# Side-chain chemistry at a nanobody interface with a phage tail assembly protein

The site considered here, on a bacterial phage tail assembly protein, posed a mixed chemical problem. Its helices and loops placed nonpolar side chains beside charged groups and exposed backbone, so a binder had to bury the former while satisfying the latter. All structures and binding effects described here were inferred by computation, not observed.

Target sequence: MKESIQEIKLSEPLQFGTERIETLTFRKAKAKDFREMPITPNVGDLLNVAAKLTAQPYSVIDMLSPKDMAEVMKILGELMGDGPETGVKL

Starting nanobody (VHH): EVQLVESGGGTVQPGGSLRLSCEVSGTDIYKARSGWDRQAPGKQRELVATIINRNSKDYADSVKGRFAISRDKDKNTVYLEMNNLKPEDTAVYYCDVFRYDVDTGEFVHSWGQGTQVTVSS

Backbone model:
């Protein structure tokens, strides 16, 4: 795939103001998206990256259910690296 | 268990070059964010360079055009090529790897003990 755009359907949709959010869509990550990450990042730093990549307010990301949060973290991990199994072309 | 072993530090004159190496065991650096930080005496540790995949690298402004980060898949090693070194580059350089552990569902950050770089006439 040319873009590693990923979308998740929330198991527990969110309400933010008048907007109902049922999915999150992640754009392709770049090294600069992780620049603001401190040398020893915490969970809050990861949520900031997730908000950036989904174009959602931090407060929306902070309202995710534990199940949906786990899926978001998995996607953040997949966005770091060259791919799940190969990482590098032969 | 993840281990990082830095090497390649030393003393050079201004304008000189060094290549730092970070051999990583216990994880695949092609599935991780890798980077180099440095800390001069009495200063805060600062980010120097990072790489998250073959297409995306980032550098501190103070080293852009002089330093280059790279990786070697076969050796599972991260490099920092340092050119046109200046006295202000004097510091302990630390390699780090930040990755998601799919088995535990947690992010894990690992780094080495550092290698000294000294630039002086």

Numbering is sequential along each chain and follows no antibody scheme. Each trial made substitutions in the template, the best binder so far, and was compared with it.

## Trial 1: Met53 and Val100

After methionine was put in place of Asn53 and valine in place of Tyr100, predicted binding was reduced. In the template, Asn53 of CDR2 lay against target Gly81 and Asp82, and Tyr100 of CDR3 covered target Met73, Lys74 and Gly77. The variant could not be positioned reliably, leaving the cause open.

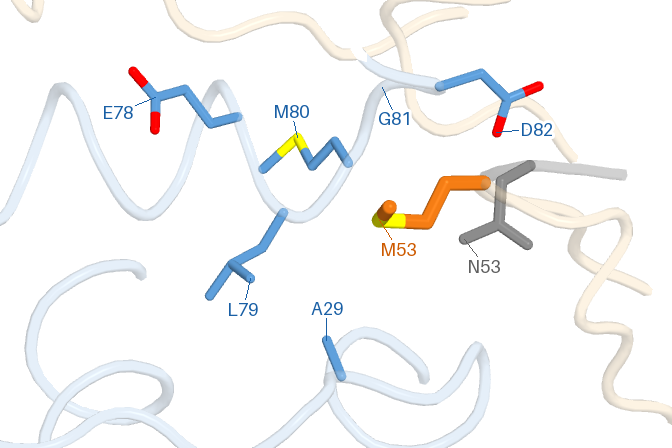
Methionine (orange) in place of Asn53 (gray), with target residues including Met80, Gly81 and Asp82 (blue). Throughout, dashed lines are the polar contacts of just the one model drawn; the text follows the consensus of the predictions, so the two can differ.

## Trial 2: Phe30 and Ala52

Phenylalanine in place of Tyr30 and alanine in place of Ile52 seemed highly unfavorable to modelled binding. Tyr30 of CDR1 had shared a backbone hydrogen bond with target Asp82, while Ile52 of CDR2 had nestled against target Ala29, Lys30, Ala31 and Phe34. Alanine may have left that space underfilled, although no dependable structure emerged.

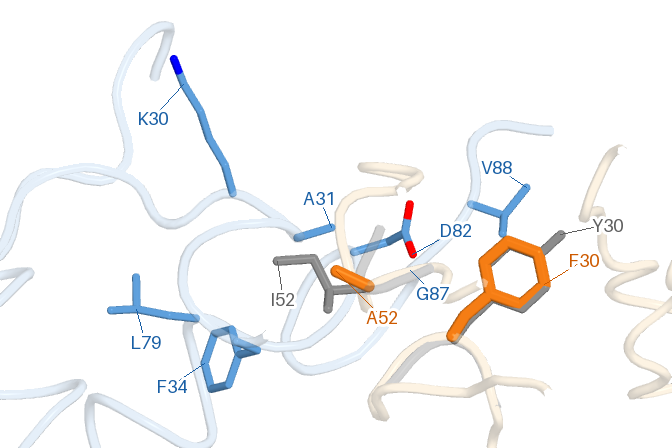
Alanine in place of Ile52 and phenylalanine in place of Tyr30, overlaid on the template's pose near target Phe34 and Asp82.

## Trial 3: Glu30 and Glu100

With glutamate in place of both Tyr30 and Tyr100, computed affinity turned out far lower. The new geometry was uncertain, but one carboxylate might have repelled target Asp82, and the other would have been costly to bury against target Met73.

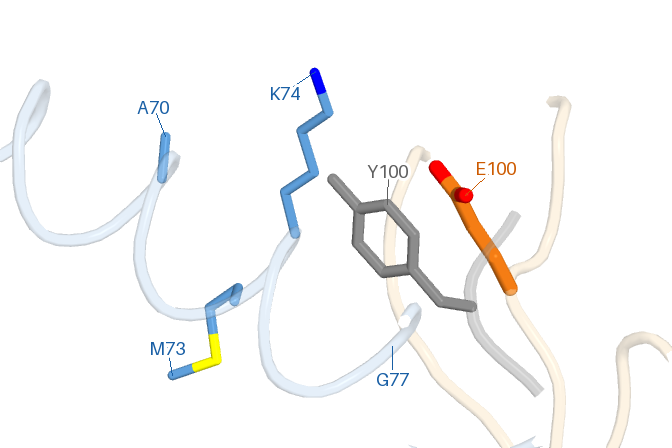
Glutamate in place of Tyr100, overlaid on the template's pose near target Met73 and Lys74.

## Trial 4: Lys54, Tyr55 and Ala107

The mutant with lysine in place of Arg54, tyrosine in place of Asn55 and alanine in place of Phe107 was expected to bind far less avidly than the template. In CDR2, Arg54 had formed a salt bridge with target Asp82, while Asn55 had no stable contact. Phe107 of CDR3 had covered target Leu46, Met73, Leu76, Gly77 and Met80. Losing that nonpolar cover was a plausible cause, though the variant's placement was unresolved.

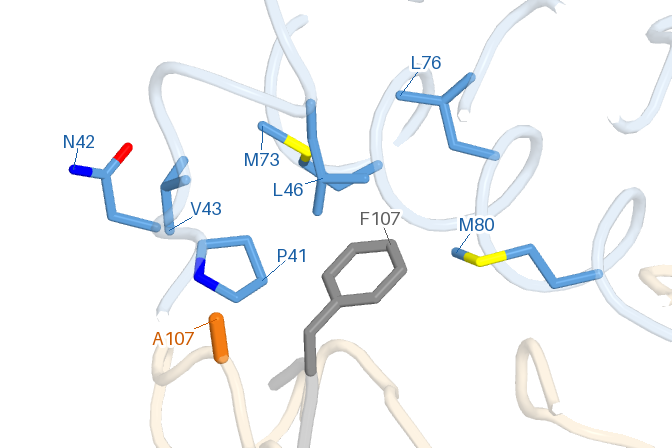
Alanine in place of Phe107, with target Leu46, Met73, Leu76 and Met80.

## Trial 5: Tyr50, Ala56 and Arg100

With tyrosine in place of Thr50, alanine in place of Ser56 and arginine in place of Tyr100, the binder ranked below the template in predicted binding. Tyr50 of CDR2 gained hydrogen bonds to the target backbone at Ala31 and Arg35. However, Ala56 lost serine's bond to target Ala31, and Arg100 lost contact with target Met73. These losses may have outweighed the gain.

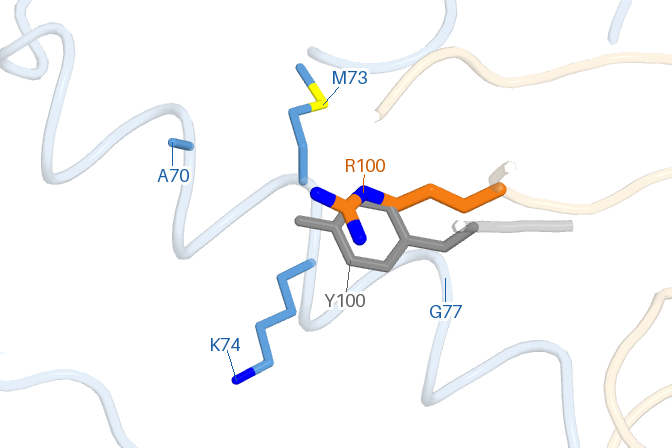
Arginine in place of Tyr100, with target Met73, Lys74 and Gly77.

## Trial 6: His30 and Gln100

After histidine was put in place of Tyr30 and glutamine in place of Tyr100, modelled binding was reduced. Both smaller, polar side chains perhaps offered less packing surface, but no trustworthy arrangement was available to check this.

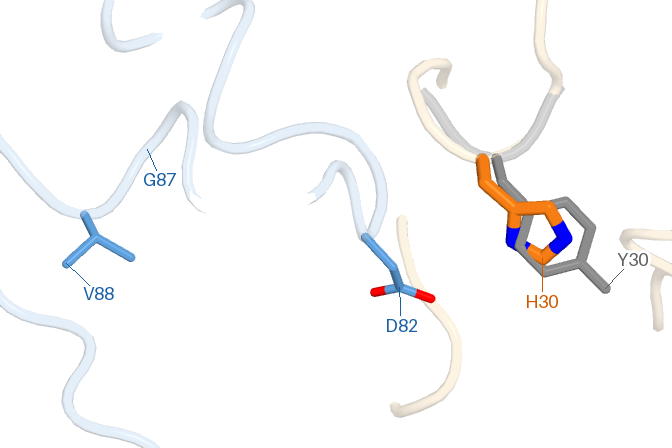
Histidine in place of Tyr30, with target Asp82, Gly87 and Val88.

## Trial 7: Ser54 and Met100

Serine in place of Arg54 and methionine in place of Tyr100 appeared unfavorable to predicted binding. Serine could not reproduce the salt bridge to target Asp82, and methionine exchanged a rigid ring for a flexible chain. With the complex poorly defined, neither could be singled out.

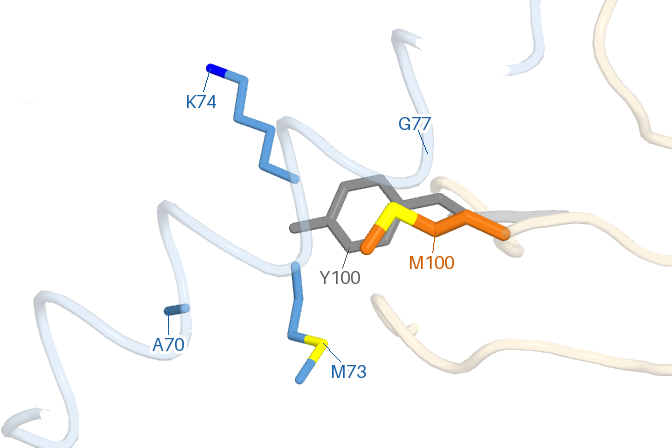
Methionine in place of Tyr100, with target Met73, Lys74 and Gly77.

## Trial 8: Leu52, Tyr54 and Ala105

With leucine in place of Ile52, tyrosine in place of Arg54 and alanine in place of Gly105, computed affinity turned out higher. Leu52 kept isoleucine's packing partners and added target Met80, while losing a backbone bond to target Gly81. Tyr54 gave up the salt bridge to target Asp82 but kept a hydrogen bond to it through its own backbone. It also met target Lys28 and bonded to the backbone of target Gly83. Ala105 of CDR3 made no lasting contact, so a closer CDR2 fit was the likelier explanation. All three substitutions entered the template.

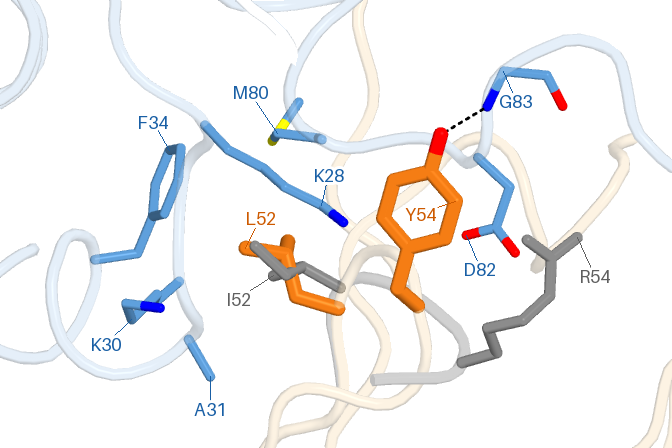
Leucine in place of Ile52 and tyrosine in place of Arg54, with target Lys28, Phe34, Met80 and Asp82.

## Trial 9: Asn57 and Trp98

The mutant with asparagine in place of Lys57 and tryptophan in place of Phe98 was expected to bind less avidly than the template. Either residue at CDR2 position 57 only grazed target Ala31. In CDR3, Trp98 retained target Met37, Pro41, Leu46 and Met80 and added Phe34, but binder Leu52 and Asn53 each lost packing. The larger ring may have disturbed the seating of CDR2.

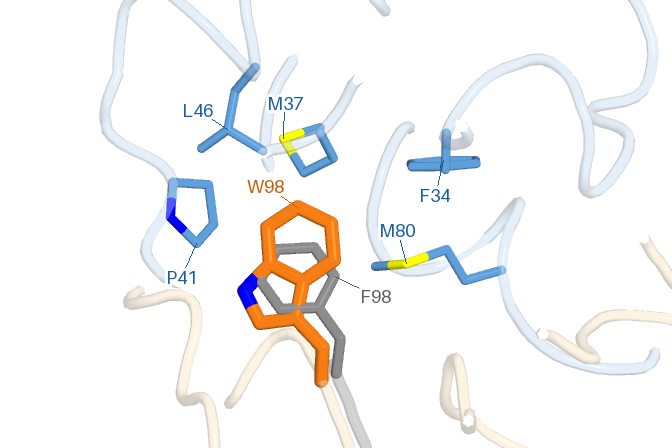
Tryptophan in place of Phe98, with target Phe34, Met37 and Met80.

## Trial 10: Thr52 and Arg54

With threonine in place of Leu52 and arginine in place of Tyr54, the binder ranked far below the template in predicted binding. No reliable complex was obtained. Since arginine had been accommodated in the starting design, suspicion fell more on the short, polar threonine facing target Phe34 and Met80.

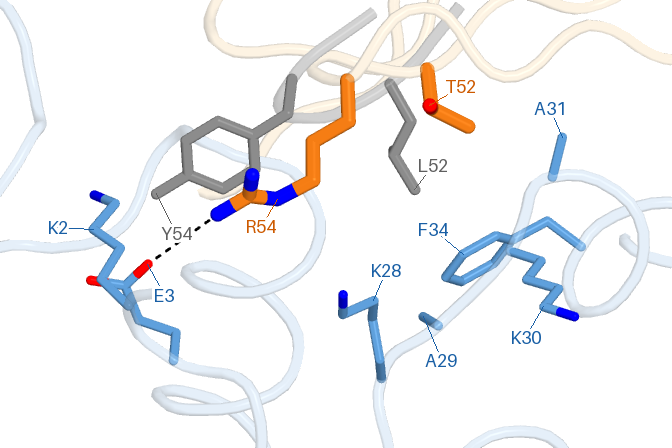
Arginine in place of Tyr54 and threonine in place of Leu52, with target Lys28, Lys30 and Phe34.

## Trial 11: Gly31, Thr54 and Gly58

After glycine was put in place of both Lys31 and Asp58, and threonine in place of Tyr54, modelled binding was greatly reduced. Lys31 of CDR1 had merely brushed target Gly81, whereas Asp58 of CDR2 had formed a salt bridge with target Arg35. Removing that charge and the tyrosine ring could both have mattered, though the resulting contacts were unknown.

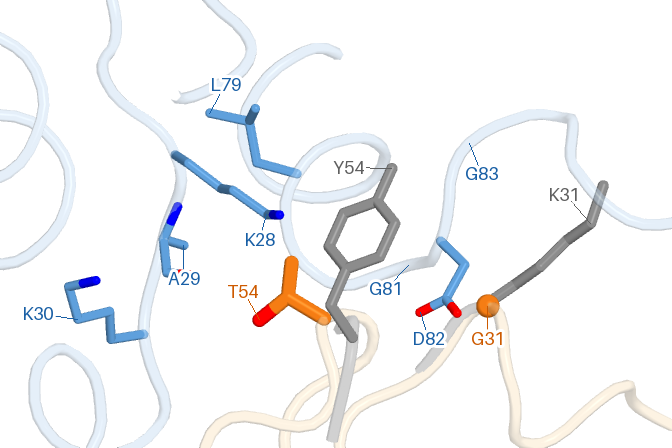
Threonine in place of Tyr54 and glycine in place of Lys31, overlaid on the template's pose near target Lys28, Gly81 and Asp82.

## Trial 12: Trp33 and Met98

Tryptophan in place of Arg33 and methionine in place of Phe98 seemed highly unfavorable to computed binding. Trp33 of CDR1 still touched target Phe34 but lacked arginine's hydrogen bond to its backbone. Met98 also lay against target Phe34, abandoning target Met37, Pro41, Leu46 and Met80. Either loss could have contributed.

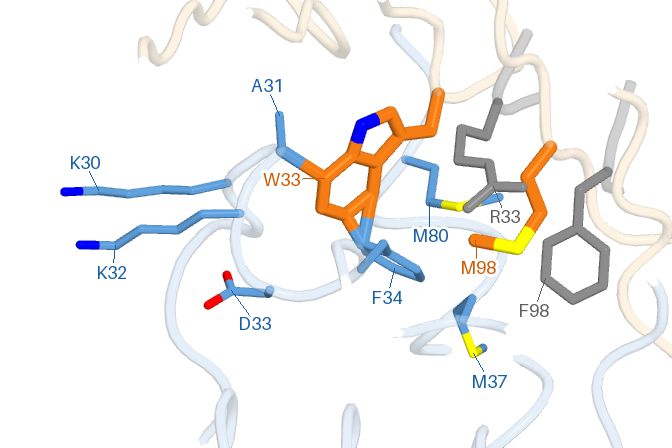
Methionine in place of Phe98 and tryptophan in place of Arg33, with target Phe34, Met37 and Met80.

## Trial 13: Asn31 and Ile56

With asparagine in place of Lys31 and isoleucine in place of Ser56, predicted affinity turned out far lower. Ser56 had rested against target Lys30 and bonded to the backbone of target Ala31. Isoleucine, bulkier and without a hydroxyl, probably suited that spot poorly, although the variant's orientation remained doubtful.

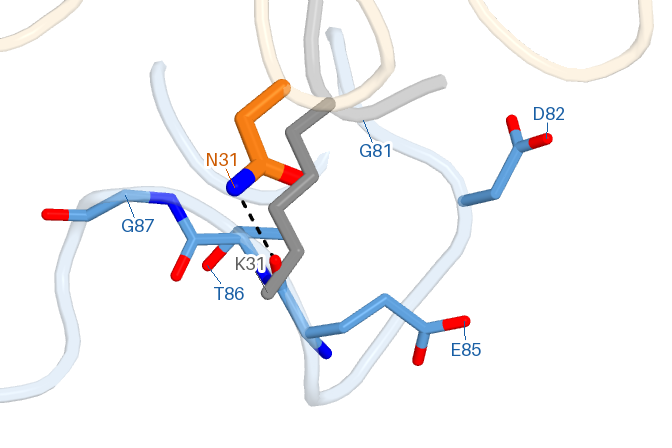
Asparagine in place of Lys31, with target Gly81, Asp82 and Glu85.

## Trial 14: Phe56 and Val99

The mutant with phenylalanine in place of Ser56 and valine in place of Arg99 was expected to bind far less avidly than the template. Arg99 of CDR3 had only skimmed target Met80. The new contacts could not be established, but smaller and larger replacements for Ser56 had now both accompanied losses, suggesting that its hydroxyl mattered.

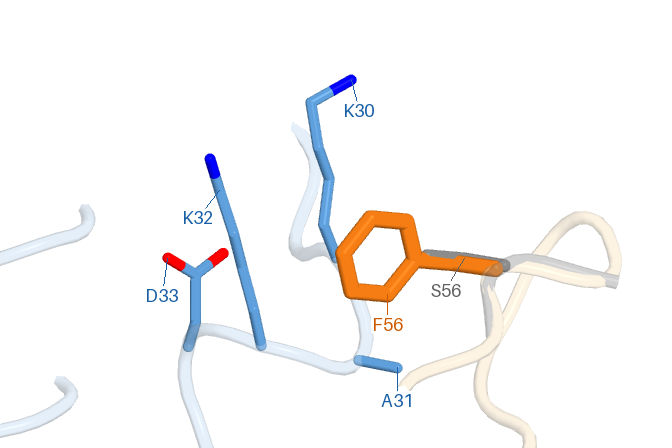
Phenylalanine in place of Ser56, overlaid on the template's pose near target Lys30 and Ala31.

## Trial 15: Thr57 and Ile100

With threonine in place of Lys57 and isoleucine in place of Tyr100, the binder ranked above the template in predicted binding. Position 57 remained peripheral, but CDR3 rearranged. Where tyrosine had lain along target Met73, Lys74 and Gly77, isoleucine engaged target Leu46, Leu76, Gly77 and Met80, largely taking over from binder Phe107. Binder Val102 now met target Gly77 and Glu78, and the backbone of binder Asp103 bonded to target Lys74. This broader engagement of the helix plausibly explained the gain, and both substitutions were carried forward.

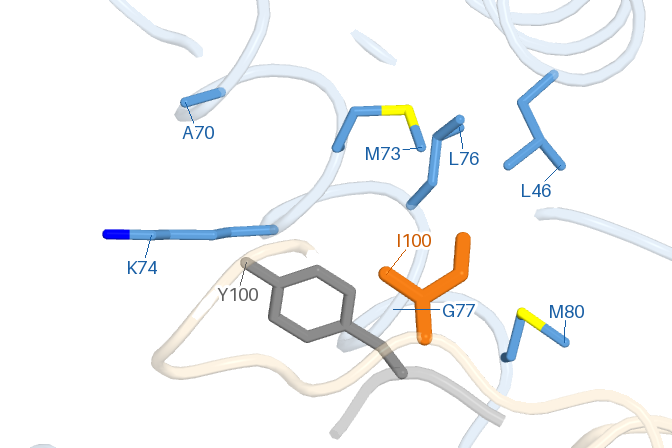
Isoleucine in place of Tyr100, with target Leu46, Leu76, Gly77 and Met80.

## Trial 16: Gly53 and Tyr100

After glycine was put in place of Asn53 and tyrosine in place of Ile100, modelled binding was reduced. Gly53 kept a backbone bond with target Met80 but lost asparagine's packing and its bonds to the target backbone at Ala29 and Leu79. CDR3 reverted to its earlier contacts even with Thr57 present, which suggested that position 100 governed the rearrangement.

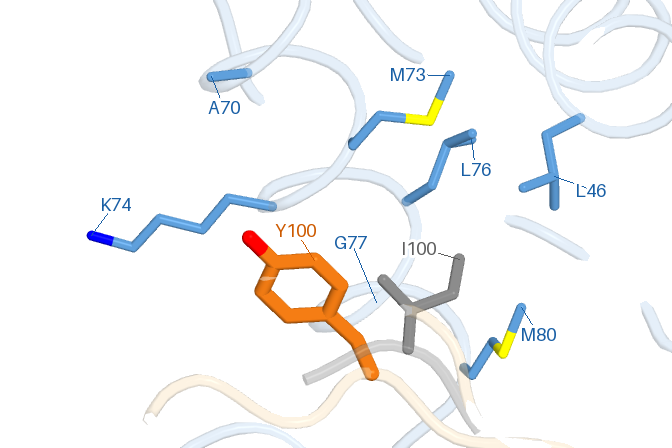
Tyrosine in place of Ile100, with target Met73, Lys74, Gly77 and Met80.

## Trial 17: Tyr100, Leu106 and Leu107

Tyrosine in place of Ile100, with leucine in place of both Glu106 and Phe107, appeared highly unfavorable to predicted binding. Position 106 had no steady partner before or after. Tyr100 reached only target Met73 and Lys74, while Leu107 gained target Leu76 but relinquished target Pro41, Asn42 and Val43. Neither covered target Gly77 or Met80, which may explain the size of the loss.

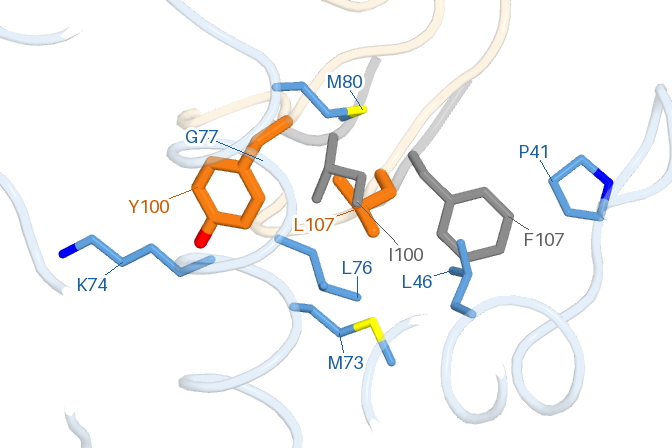
Leucine in place of Phe107 and tyrosine in place of Ile100, with target Pro41, Leu46, Met73 and Met80.

## Trial 18: Gly30 and Leu98

With glycine in place of Tyr30 and leucine in place of Phe98, computed affinity turned out higher. Gly30 preserved the backbone bond to target Asp82, which gained a salt bridge from binder Lys73. Leu98 kept target Met37 and Met80 but released Pro41 and Leu46. Target Met73 passed from binder Phe107 to Ile100, and binder Asn53 lost its bond to target Ala29. Smaller side chains may have let the interface settle, although these mixed changes did not clearly explain the gain. Both substitutions were kept.

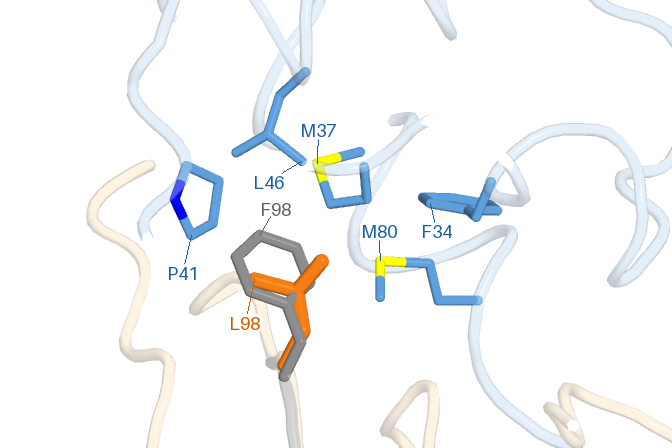
Leucine in place of Phe98, with target Met37, Pro41, Leu46 and Met80.

## The resulting design and the preferences of the site

The best design came from trial 18 and carried Gly30, Leu52, Tyr54, Thr57, Leu98, Ile100 and Ala105. Its interface was modelled with confidence, and its predicted binding far exceeded that of the starting nanobody.

Final sequence: EVQLVESGGGTVQPGGSLRLSCEVSGTDIGKARSGWDRQAPGKQRELVATILNYNSTDYADSVKGRFAISRDKDKNTVYLEMNNLKPEDTAVYYCDVLRIDVDTAEFVHSWGQGTQVTVSS

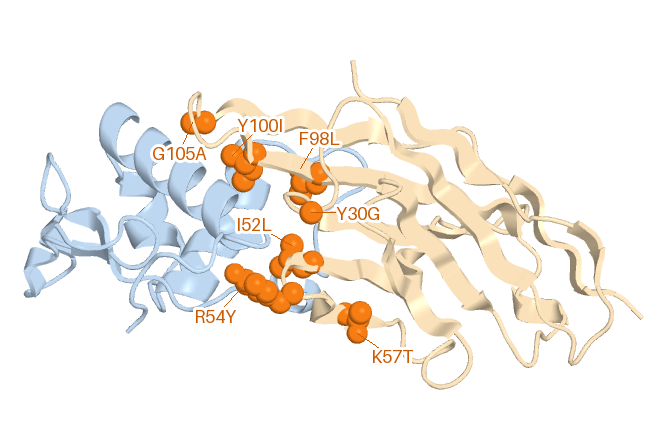
The whole final complex, with the target pale blue, the binder pale orange and side chains that differ from the start as orange spheres.

Because substitutions always came in groups, preferences at single positions remained inferences. In CDR3, the predictions favored well-fitted nonpolar side chains: leucine at 98 against target Met37 and Met80, isoleucine at 100 between target Leu46 and the helix spanning Met73 to Met80, and phenylalanine at 107 against target Pro41 to Val43 and Leu46. Hydrophobicity alone was no guarantee, since variants with tryptophan or methionine at 98, or valine or methionine at 100, fared worse.

In CDR2, they favored leucine at 52 against target Phe34 and Met80, surrounded by polar groups: Asn53, Tyr54 and Ser56 bonding to the target backbone, and Asp58 pairing with target Arg35. In CDR1, Arg33 supplied another bond to the target backbone, while position 30 needed no side chain for its bond to target Asp82. The binder framework complemented that aspartate with Arg71 and Lys73, and covered target Ile39 with Arg45 and Trp111.

The predictions argued against small or polar residues at binder position 52, charge at 100, shrinking Phe107, and removing the hydrogen-bonding or charged groups at 33, 53, 56 and 58.